# Editing a nanobody against a bacterial Nif11 domain-containing protein

Target, a bacterial Nif11 domain-containing protein: MSTVQPKSEQLKKAVKWISEKRKENPDINLTKLVDQAGFQFDLSPKDSQFLLRLVRDDDSQNSA

Starting nanobody: QVQLQESGGGLVQAGGSLRLSCAASERSFLINAMGWFRQGPGKEREFAAAIRWSGGSTYYADSVKGRFTISRDNDKNTVYLQMNSLKPDDTAVYYCAAGIWFRNPDDTEEFLFLYWGQGTQVTVSS

Predicted complex (target, then binder):
Amino acid sequence: MSTVQPKSEQLKKAVKWISEKRKENPDINLTKLVDQAGFQFDLSPKDSQFLLRLVRDDDSQNSA
Amino acid sequence: QVQLQESGGGLVQAGGSLRLSCAASERSFLINAMGWFRQGPGKEREFAAAIRWSGGSTYYADSVKGRFTISRDNDKNTVYLQMNSLKPDDTAVYYCAAGIWFRNPDDTEEFLFLYWGQGTQVTVSS
């Protein structure tokens, strides 16, 4: 599907989709999920890298 | 799905105070911040305040700084907005939001708000 949505809307949809997939399967591979979201939501390389960074640098992972 | 439920709106005289609450139905992966926006009559929705779940860092629009205080109760998945010294210009629908705080590679901070409440009316009479 060709998209005319602003890039932030596509990214917002991707984040929500990842959250739901993680909720359905907590053991899911997050890097693979980011790759899948990139294709499904037609994310730019920049937005895909941003999404990968969010998953790897999640603030909860840095809490003691 | 994260659902946000606001409460605490109402009618108050100028100089008065109100406390808004917003409860999130669940914690969601990557969601690490909540905040408040408002939309006055004939105006665009504008940022008012935000807070991070971890660390408790707070952020305020200049128009409310010093008068509004955002706080959180992580055990209840709830954020509060204490509004003091209210003015008629504070009259607005106040929306709770939940989303992602992040730091850009150039070290600037940003919010991406993904979930929104239905809004609660605050009316400040003169």

All structures and binding effects here are computed rather than measured, so they may be mistaken.

## 1. L30I+N104V

In the nanobody's CDR1 loop, Leu30 rests against target Val55 and Asp58, while Asn104 in CDR3 grazes target Arg53. The variant is predicted to bind far worse than the starting design and cannot be reliably placed on the target. Both new side chains branch close to the backbone, which may strain the loops, but their effects cannot be separated.

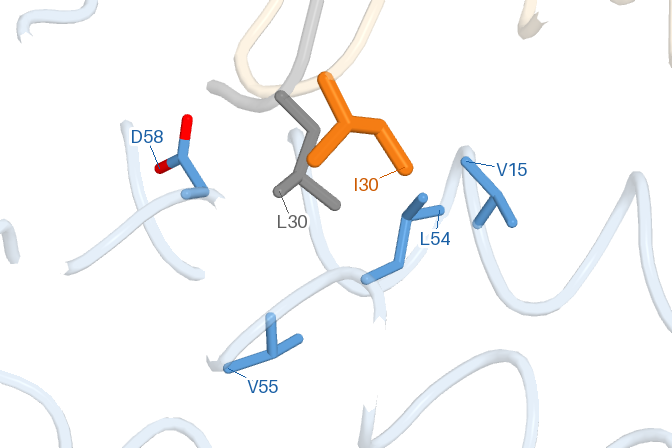
L30I, with the old side chain in gray, the new one in orange, and target Val15, Leu54, Val55 and Asp58 in blue. Here and below, any dashes link polar atoms that lie close in one sampled model; only those that persist from model to model count as bonds in the text.

## 2. L112F+Y115F

In CDR3, Leu112 lies against target Lys12, and Tyr115 against target Lys16. Predicted binding is weaker than at the start. Phe112 meets target Lys7 and Leu11 instead, and Phe115 keeps the old contact. Binder Gln1 gains a hydrogen bond to target Glu20, but binder Leu30 leaves target Asp58, and binder Leu114 loses its backbone hydrogen bond to target Lys16. The losses may outweigh the gains.

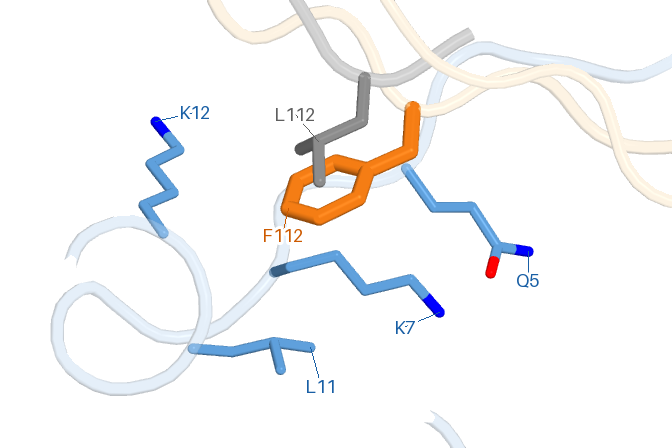
L112F beside target Gln5, Lys7, Leu11 and Lys12.

## 3. L112I+Y115E

The same binder residues, touching target Lys12 and Lys16, now become isoleucine and glutamate. This variant is predicted to bind worse than the start. Glu115 forms a salt bridge with target Lys16, Ile112 reaches target Lys7 and Phe50, and binder Leu30 trades target Asp58 for Val15. Binder Leu114 again loses its backbone hydrogen bond, which the new charge pair may not compensate for.

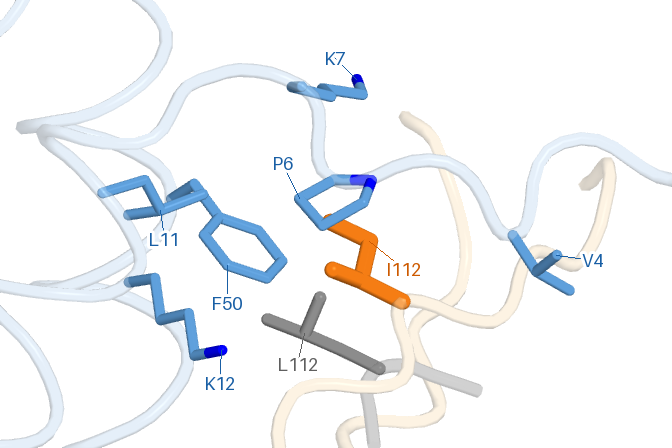
L112I near target Lys7, Leu11, Lys12 and Phe50.

## 4. S28P+L30S+I100N

Binder Ser28 hydrogen-bonds to target Ser19, Leu30 contacts target Val55 and Asp58, and Ile100 in CDR3 sits on target Leu54. Predicted binding is much weaker than at the start, with no dependable model of the complex. Putting two polar side chains opposite a hydrophobic patch is a plausible cause, though no edit is isolated.

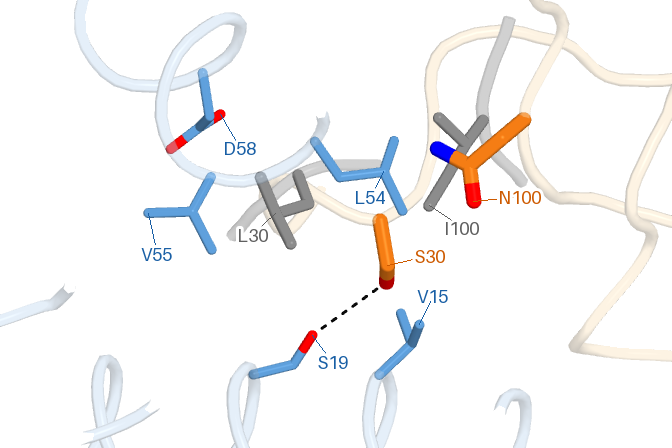
L30S+I100N near target Val15, Leu54, Val55 and Asp58.

## 5. R103E+N104D+L114N

In CDR3, Arg103 makes a backbone hydrogen bond with target Arg53, which Asn104 brushes. Leu114 covers target Lys12 and Val15 and has a backbone hydrogen bond to Lys16. The variant is predicted to bind far worse than the start, and its placement is uncertain. Acids might suit the nearby arginine, so the lost leucine is a reasonable suspect, but an unproven one.

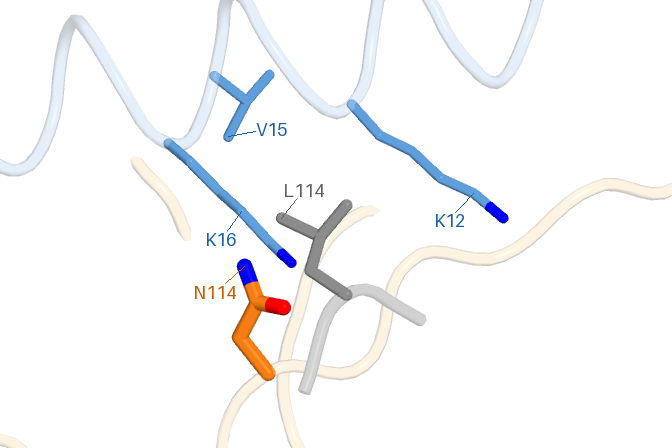
L114N beside target Lys12, Val15 and Lys16.

## 6. L30F+F102K

Binder Leu30 touches target Val55 and Asp58, and Phe102 in CDR3 leans on target Phe50 and Leu54. Compared with the start, predicted binding is weaker. No clear bound arrangement emerges. The ring at position 30 may be too bulky, or lysine may bring charge onto a nonpolar surface.

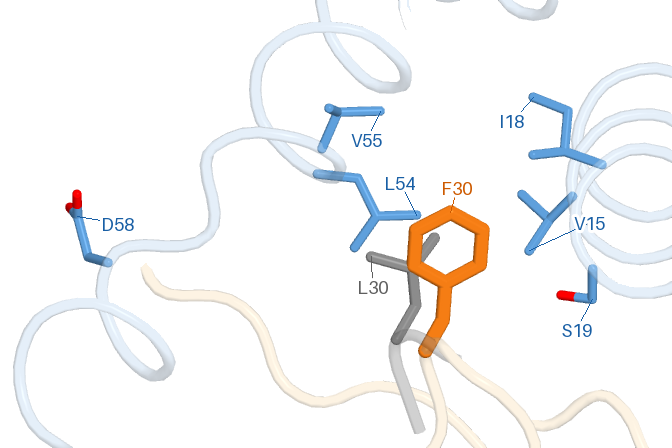
L30F near target Val15, Ile18, Leu54 and Val55.

## 7. S28D+G55D+W101F

Binder Ser28 hydrogen-bonds to target Ser19, whereas Gly55 in CDR2 and Trp101 in CDR3 make no lasting contact. The variant is predicted to bind worse, leaving the starting design as the running best. Asp28 keeps the hydrogen bond, Asp55 finds no steady partner, and Phe101 grazes target Asp59. These contacts do not explain the decline.

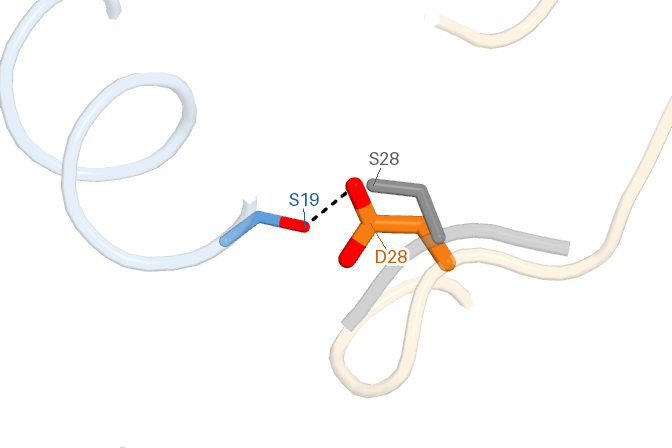
S28D beside target Ser19.

## 8. S28P+F102Y+L112M

Binder Ser28 bonds to target Ser19, Phe102 contacts target Phe50 and Leu54, and Leu112 touches target Lys12. Predicted binding is stronger, and this variant becomes the running best. Pro28 gives up the hydrogen bond and Tyr102 retains only Phe50, but Met112 spans target Lys7, Lys12 and Phe50. Flexible methionine may fit well between the ring and the lysines' hydrocarbon stems, although the gain belongs to the three edits together.

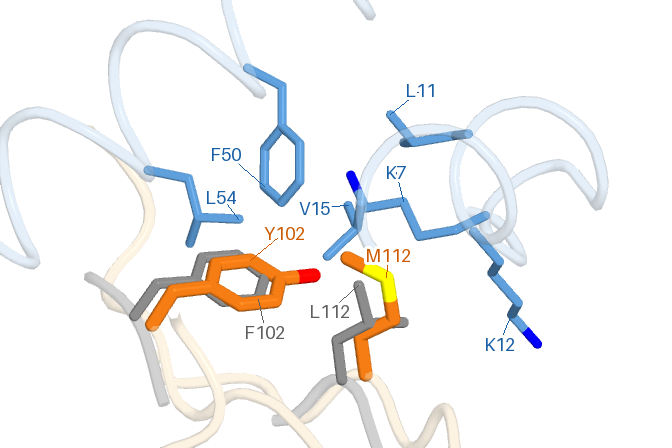
F102Y+L112M near target Lys7, Lys12, Phe50 and Leu54.

## 9. F29S+Y102K

Phe29 in CDR1 nestles among the target's Ile18, Ser19, Arg22 and Leu30, with a backbone hydrogen bond to Ser19. Binder Tyr102 rests on target Phe50. The variant is predicted to bind far worse than the running best. Its contacts cannot be assigned reliably, but removing both rings probably sacrifices much of the nonpolar packing.

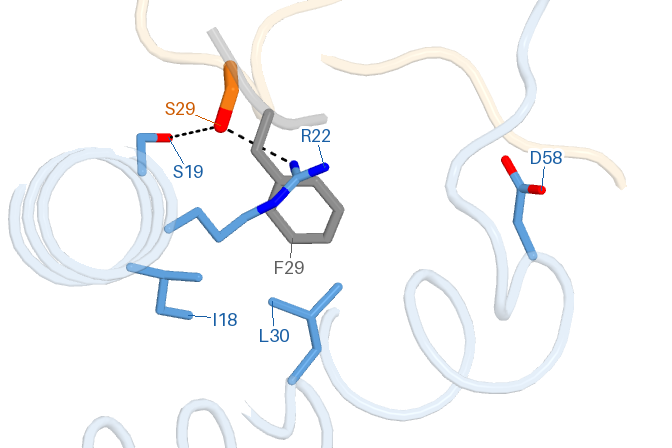
F29S near target Ile18, Ser19, Arg22 and Leu30.

## 10. L30R+M112E

Binder Leu30 now lies against target Leu54, Val55 and Asp58, and Met112 against target Lys7, Lys12 and Phe50. Predicted binding becomes much weaker, and the complex is poorly defined. Each new charge has an opposite charge nearby, yet the cost of stripping water from it at a partly nonpolar site may exceed the attraction.

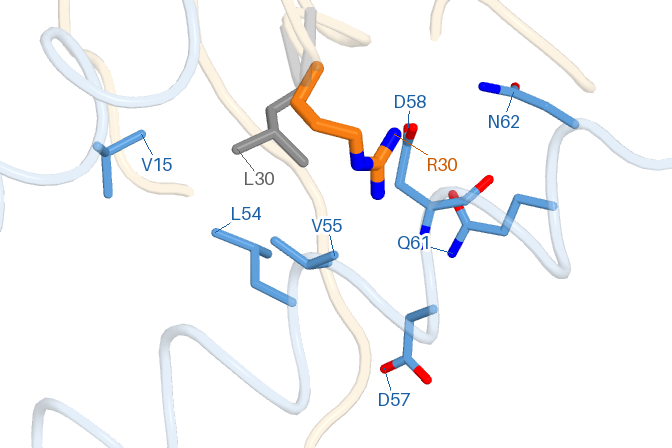
L30R, overlaid on the running best's pose, near target Leu54, Val55, Asp57 and Asp58.

## 11. L30S+Y102F+F113I

Binder Leu30 contacts target Leu54, Val55 and Asp58, Tyr102 meets target Phe50, and Phe113 in CDR3 brushes target Lys12. This variant is predicted to bind worse than the running best. Phe102 and Ile113 keep those contacts, but Ser30 only skims target Val15, Ser19 and Asp58. The nanobody shifts, and its Phe29 leaves target Leu30, suggesting that serine is too small and polar to seat CDR1.

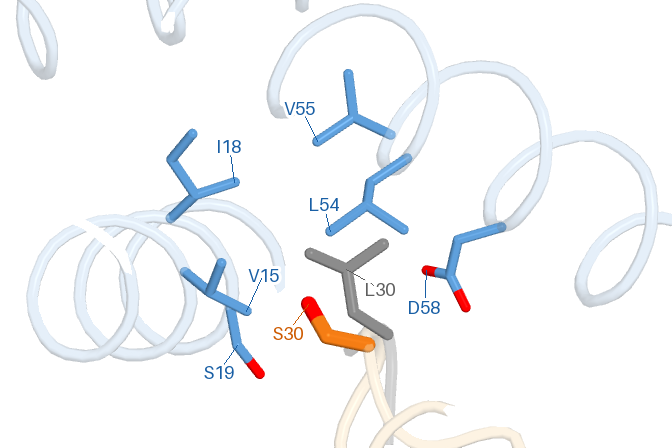
L30S near target Val15, Ser19, Leu54, Val55 and Asp58.

## 12. M112Y+L114Y

Binder Met112 and Leu114 together cover target Lys7, Lys12, Val15 and Phe50, with a backbone hydrogen bond from Leu114 to target Lys16. With both replaced by tyrosine, predicted binding is far weaker. The model gives no trustworthy placement, perhaps because two rigid rings crowd a space suited to slimmer chains.

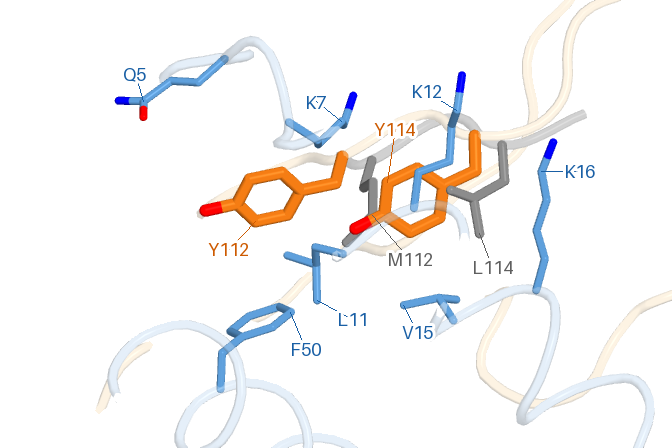
M112Y+L114Y near target Lys7, Lys12, Val15, Lys16 and Phe50.

## 13. P28Y+L114T

Binder Pro28 lightly touches target Ser19, while Leu114 engages target Lys12, Val15 and Lys16. The variant is predicted to bind much worse than the running best, and its contacts are uncertain. Threonine may be too short and polar to replace leucine. This agrees with variant 5, though both carry other edits.

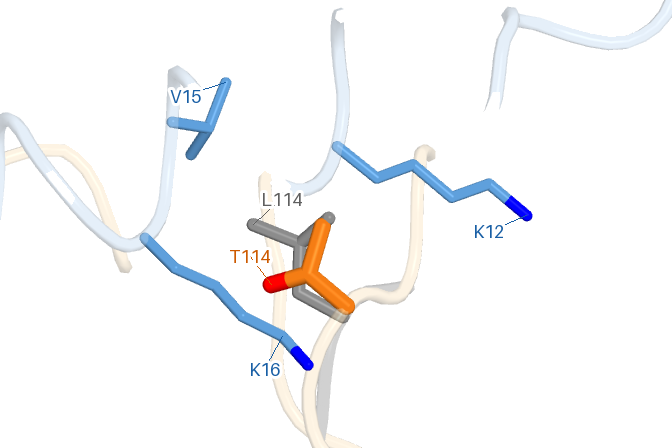
L114T beside target Lys12, Val15 and Lys16.

## 14. P105E+M112Q

Pro105 in CDR3 sits against target Arg53, and binder Met112 against target Lys7, Lys12 and Phe50. Predicted binding is far weaker, without a convincing bound structure. Losing proline may loosen the loop, and glutamine offers a polar amide where methionine supplies a nonpolar tip.

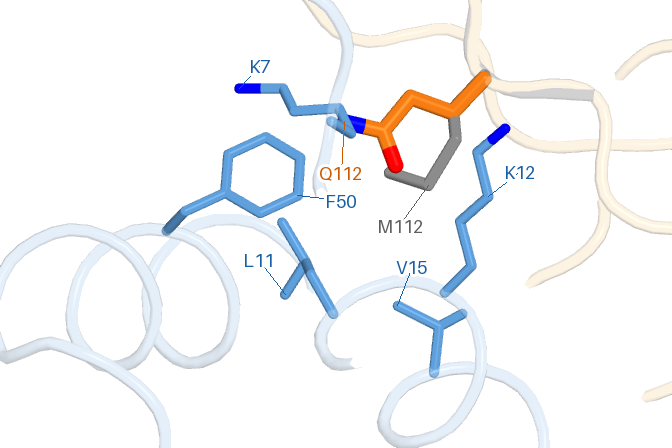
M112Q, overlaid on the running best's pose, near target Lys7, Leu11, Lys12 and Phe50.

## 15. I100V+F113W

Binder Ile100 rests on target Leu54, and Phe113 grazes target Lys12. The variant is predicted to bind better and becomes the running best. Val100 and Trp113 keep the same contacts, and the gains appear elsewhere: binder Phe29 adds target Val55, Met112 adds target Leu11, and Gln1 forms a backbone hydrogen bond with target Glu20. Either edit may let the loops settle more closely.

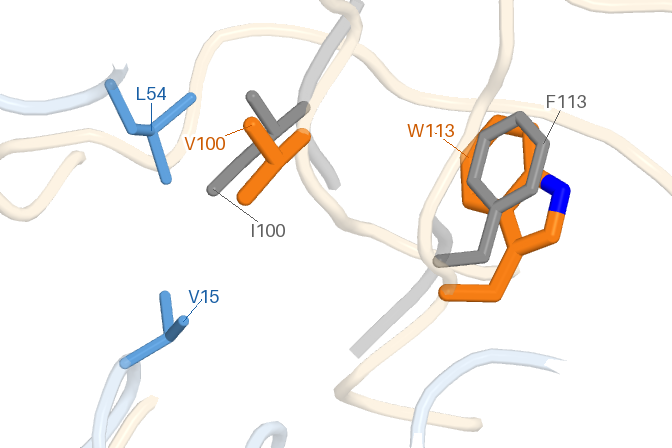
I100V+F113W with target Val15 and Leu54.

## 16. L30I+V100L

Binder Leu30 touches target Leu54 and Val55, and binder Val100 shares Leu54. Predicted binding is weaker than for the running best. Both new residues keep Leu54, but Ile30 exchanges target Val55 for Val15 and Ser19. Binder Phe29 loses target Ile18 and Val55, along with its backbone hydrogen bond to Ser19. Even conservative changes of shape can apparently unseat a neighbor.

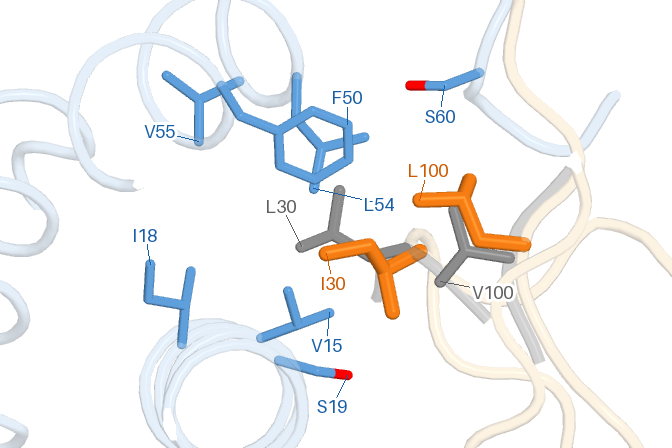
L30I+V100L near target Val15, Ile18, Ser19, Leu54 and Val55.

## 17. G55D+N104E

Binder Gly55 has no steady partner, and Asn104 only brushes target Arg53. Predicted binding is stronger, so both edits join the running best. Glu104 forms salt bridges with target Lys7 and Arg53, and binder Leu30 adds target Val15. Binder Asp55 still makes no lasting contact, so the glutamate, long enough to reach both positive groups, is the likelier contributor.

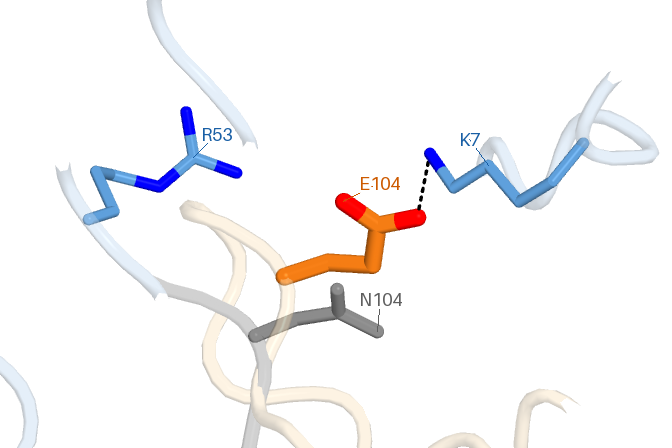
N104E with target Lys7 and Arg53.

## 18. Y102F+E104G+M112L

Binder Tyr102 touches target Lys7 and Phe50, Glu104 pairs with target Lys7 and Arg53, and Met112 contacts target Lys7, Leu11, Lys12, Val15 and Phe50. The variant is predicted to bind worse than the running best. Phe102 keeps only Phe50, Leu112 only Lys12, and Gly104 no steady partner. Binder Pro105 also leaves target Arg53. The lost salt bridges and thinner packing probably both matter.

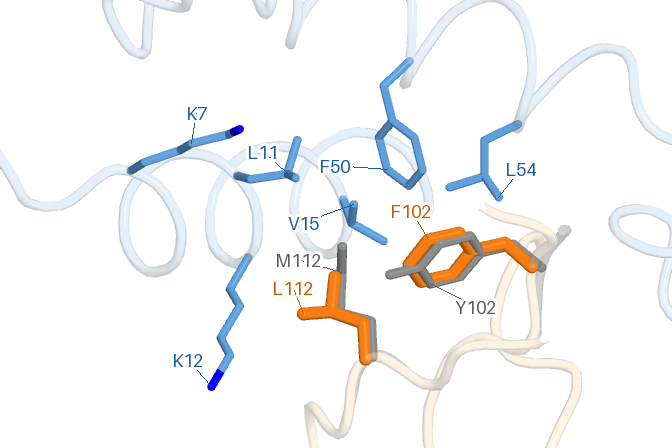
Y102F+M112L near target Lys7, Leu11, Lys12, Val15 and Phe50.

## The final design and what the target favors

The best design overall is variant 17, which carries S28P+G55D+I100V+F102Y+N104E+L112M+F113W. It is predicted to bind far better than the start, and its interface is modelled with confidence.

Final nanobody: QVQLQESGGGLVQAGGSLRLSCAASERPFLINAMGWFRQGPGKEREFAAAIRWSDGSTYYADSVKGRFTISRDNDKNTVYLQMNSLKPDDTAVYYCAAGVWYREPDDTEEFMWLYWGQGTQVTVSS

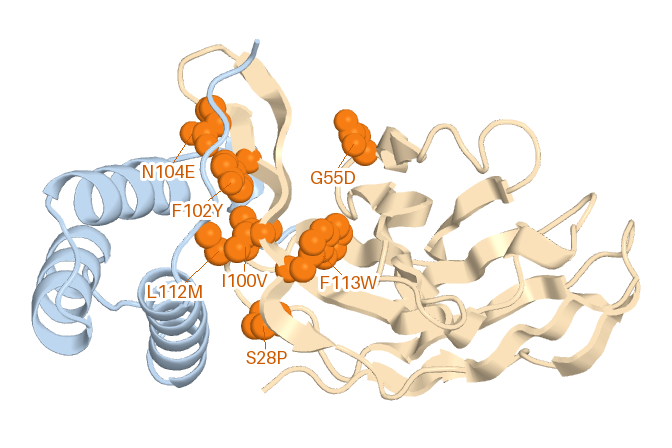
The final complex, with the target in pale blue, the binder in pale orange, and side chains that differ from the start as orange spheres.

The predictions favor a closely fitted hydrophobic core against the target's helices. In CDR1, that means aromatic Phe29 against target Ile18, Arg22 and Val55, and leucine at position 30 against target Val15, Ile18, Leu54 and Val55. In CDR3, it means compact Val100 on target Leu54, aromatic Tyr102 on target Phe50, and flexible Met112 and aliphatic Leu114 along the target helix from Leu11 to Lys16.

Around this core, the favored design uses complementary charges: binder Glu104 with target Lys7 and Arg53, and the unedited binder Glu26 and Arg52 with target Lys23 and Asp59, respectively.

The predictions disfavor charged or small polar side chains at binder positions 29, 30, 100, 102, 112 and 114, isoleucine at 30, added rings at 30, 112 or 114, and loss of the backbone hydrogen bonds to target Lys16 and Ser19. Because every variant combines edits, these preferences at single positions remain inferences.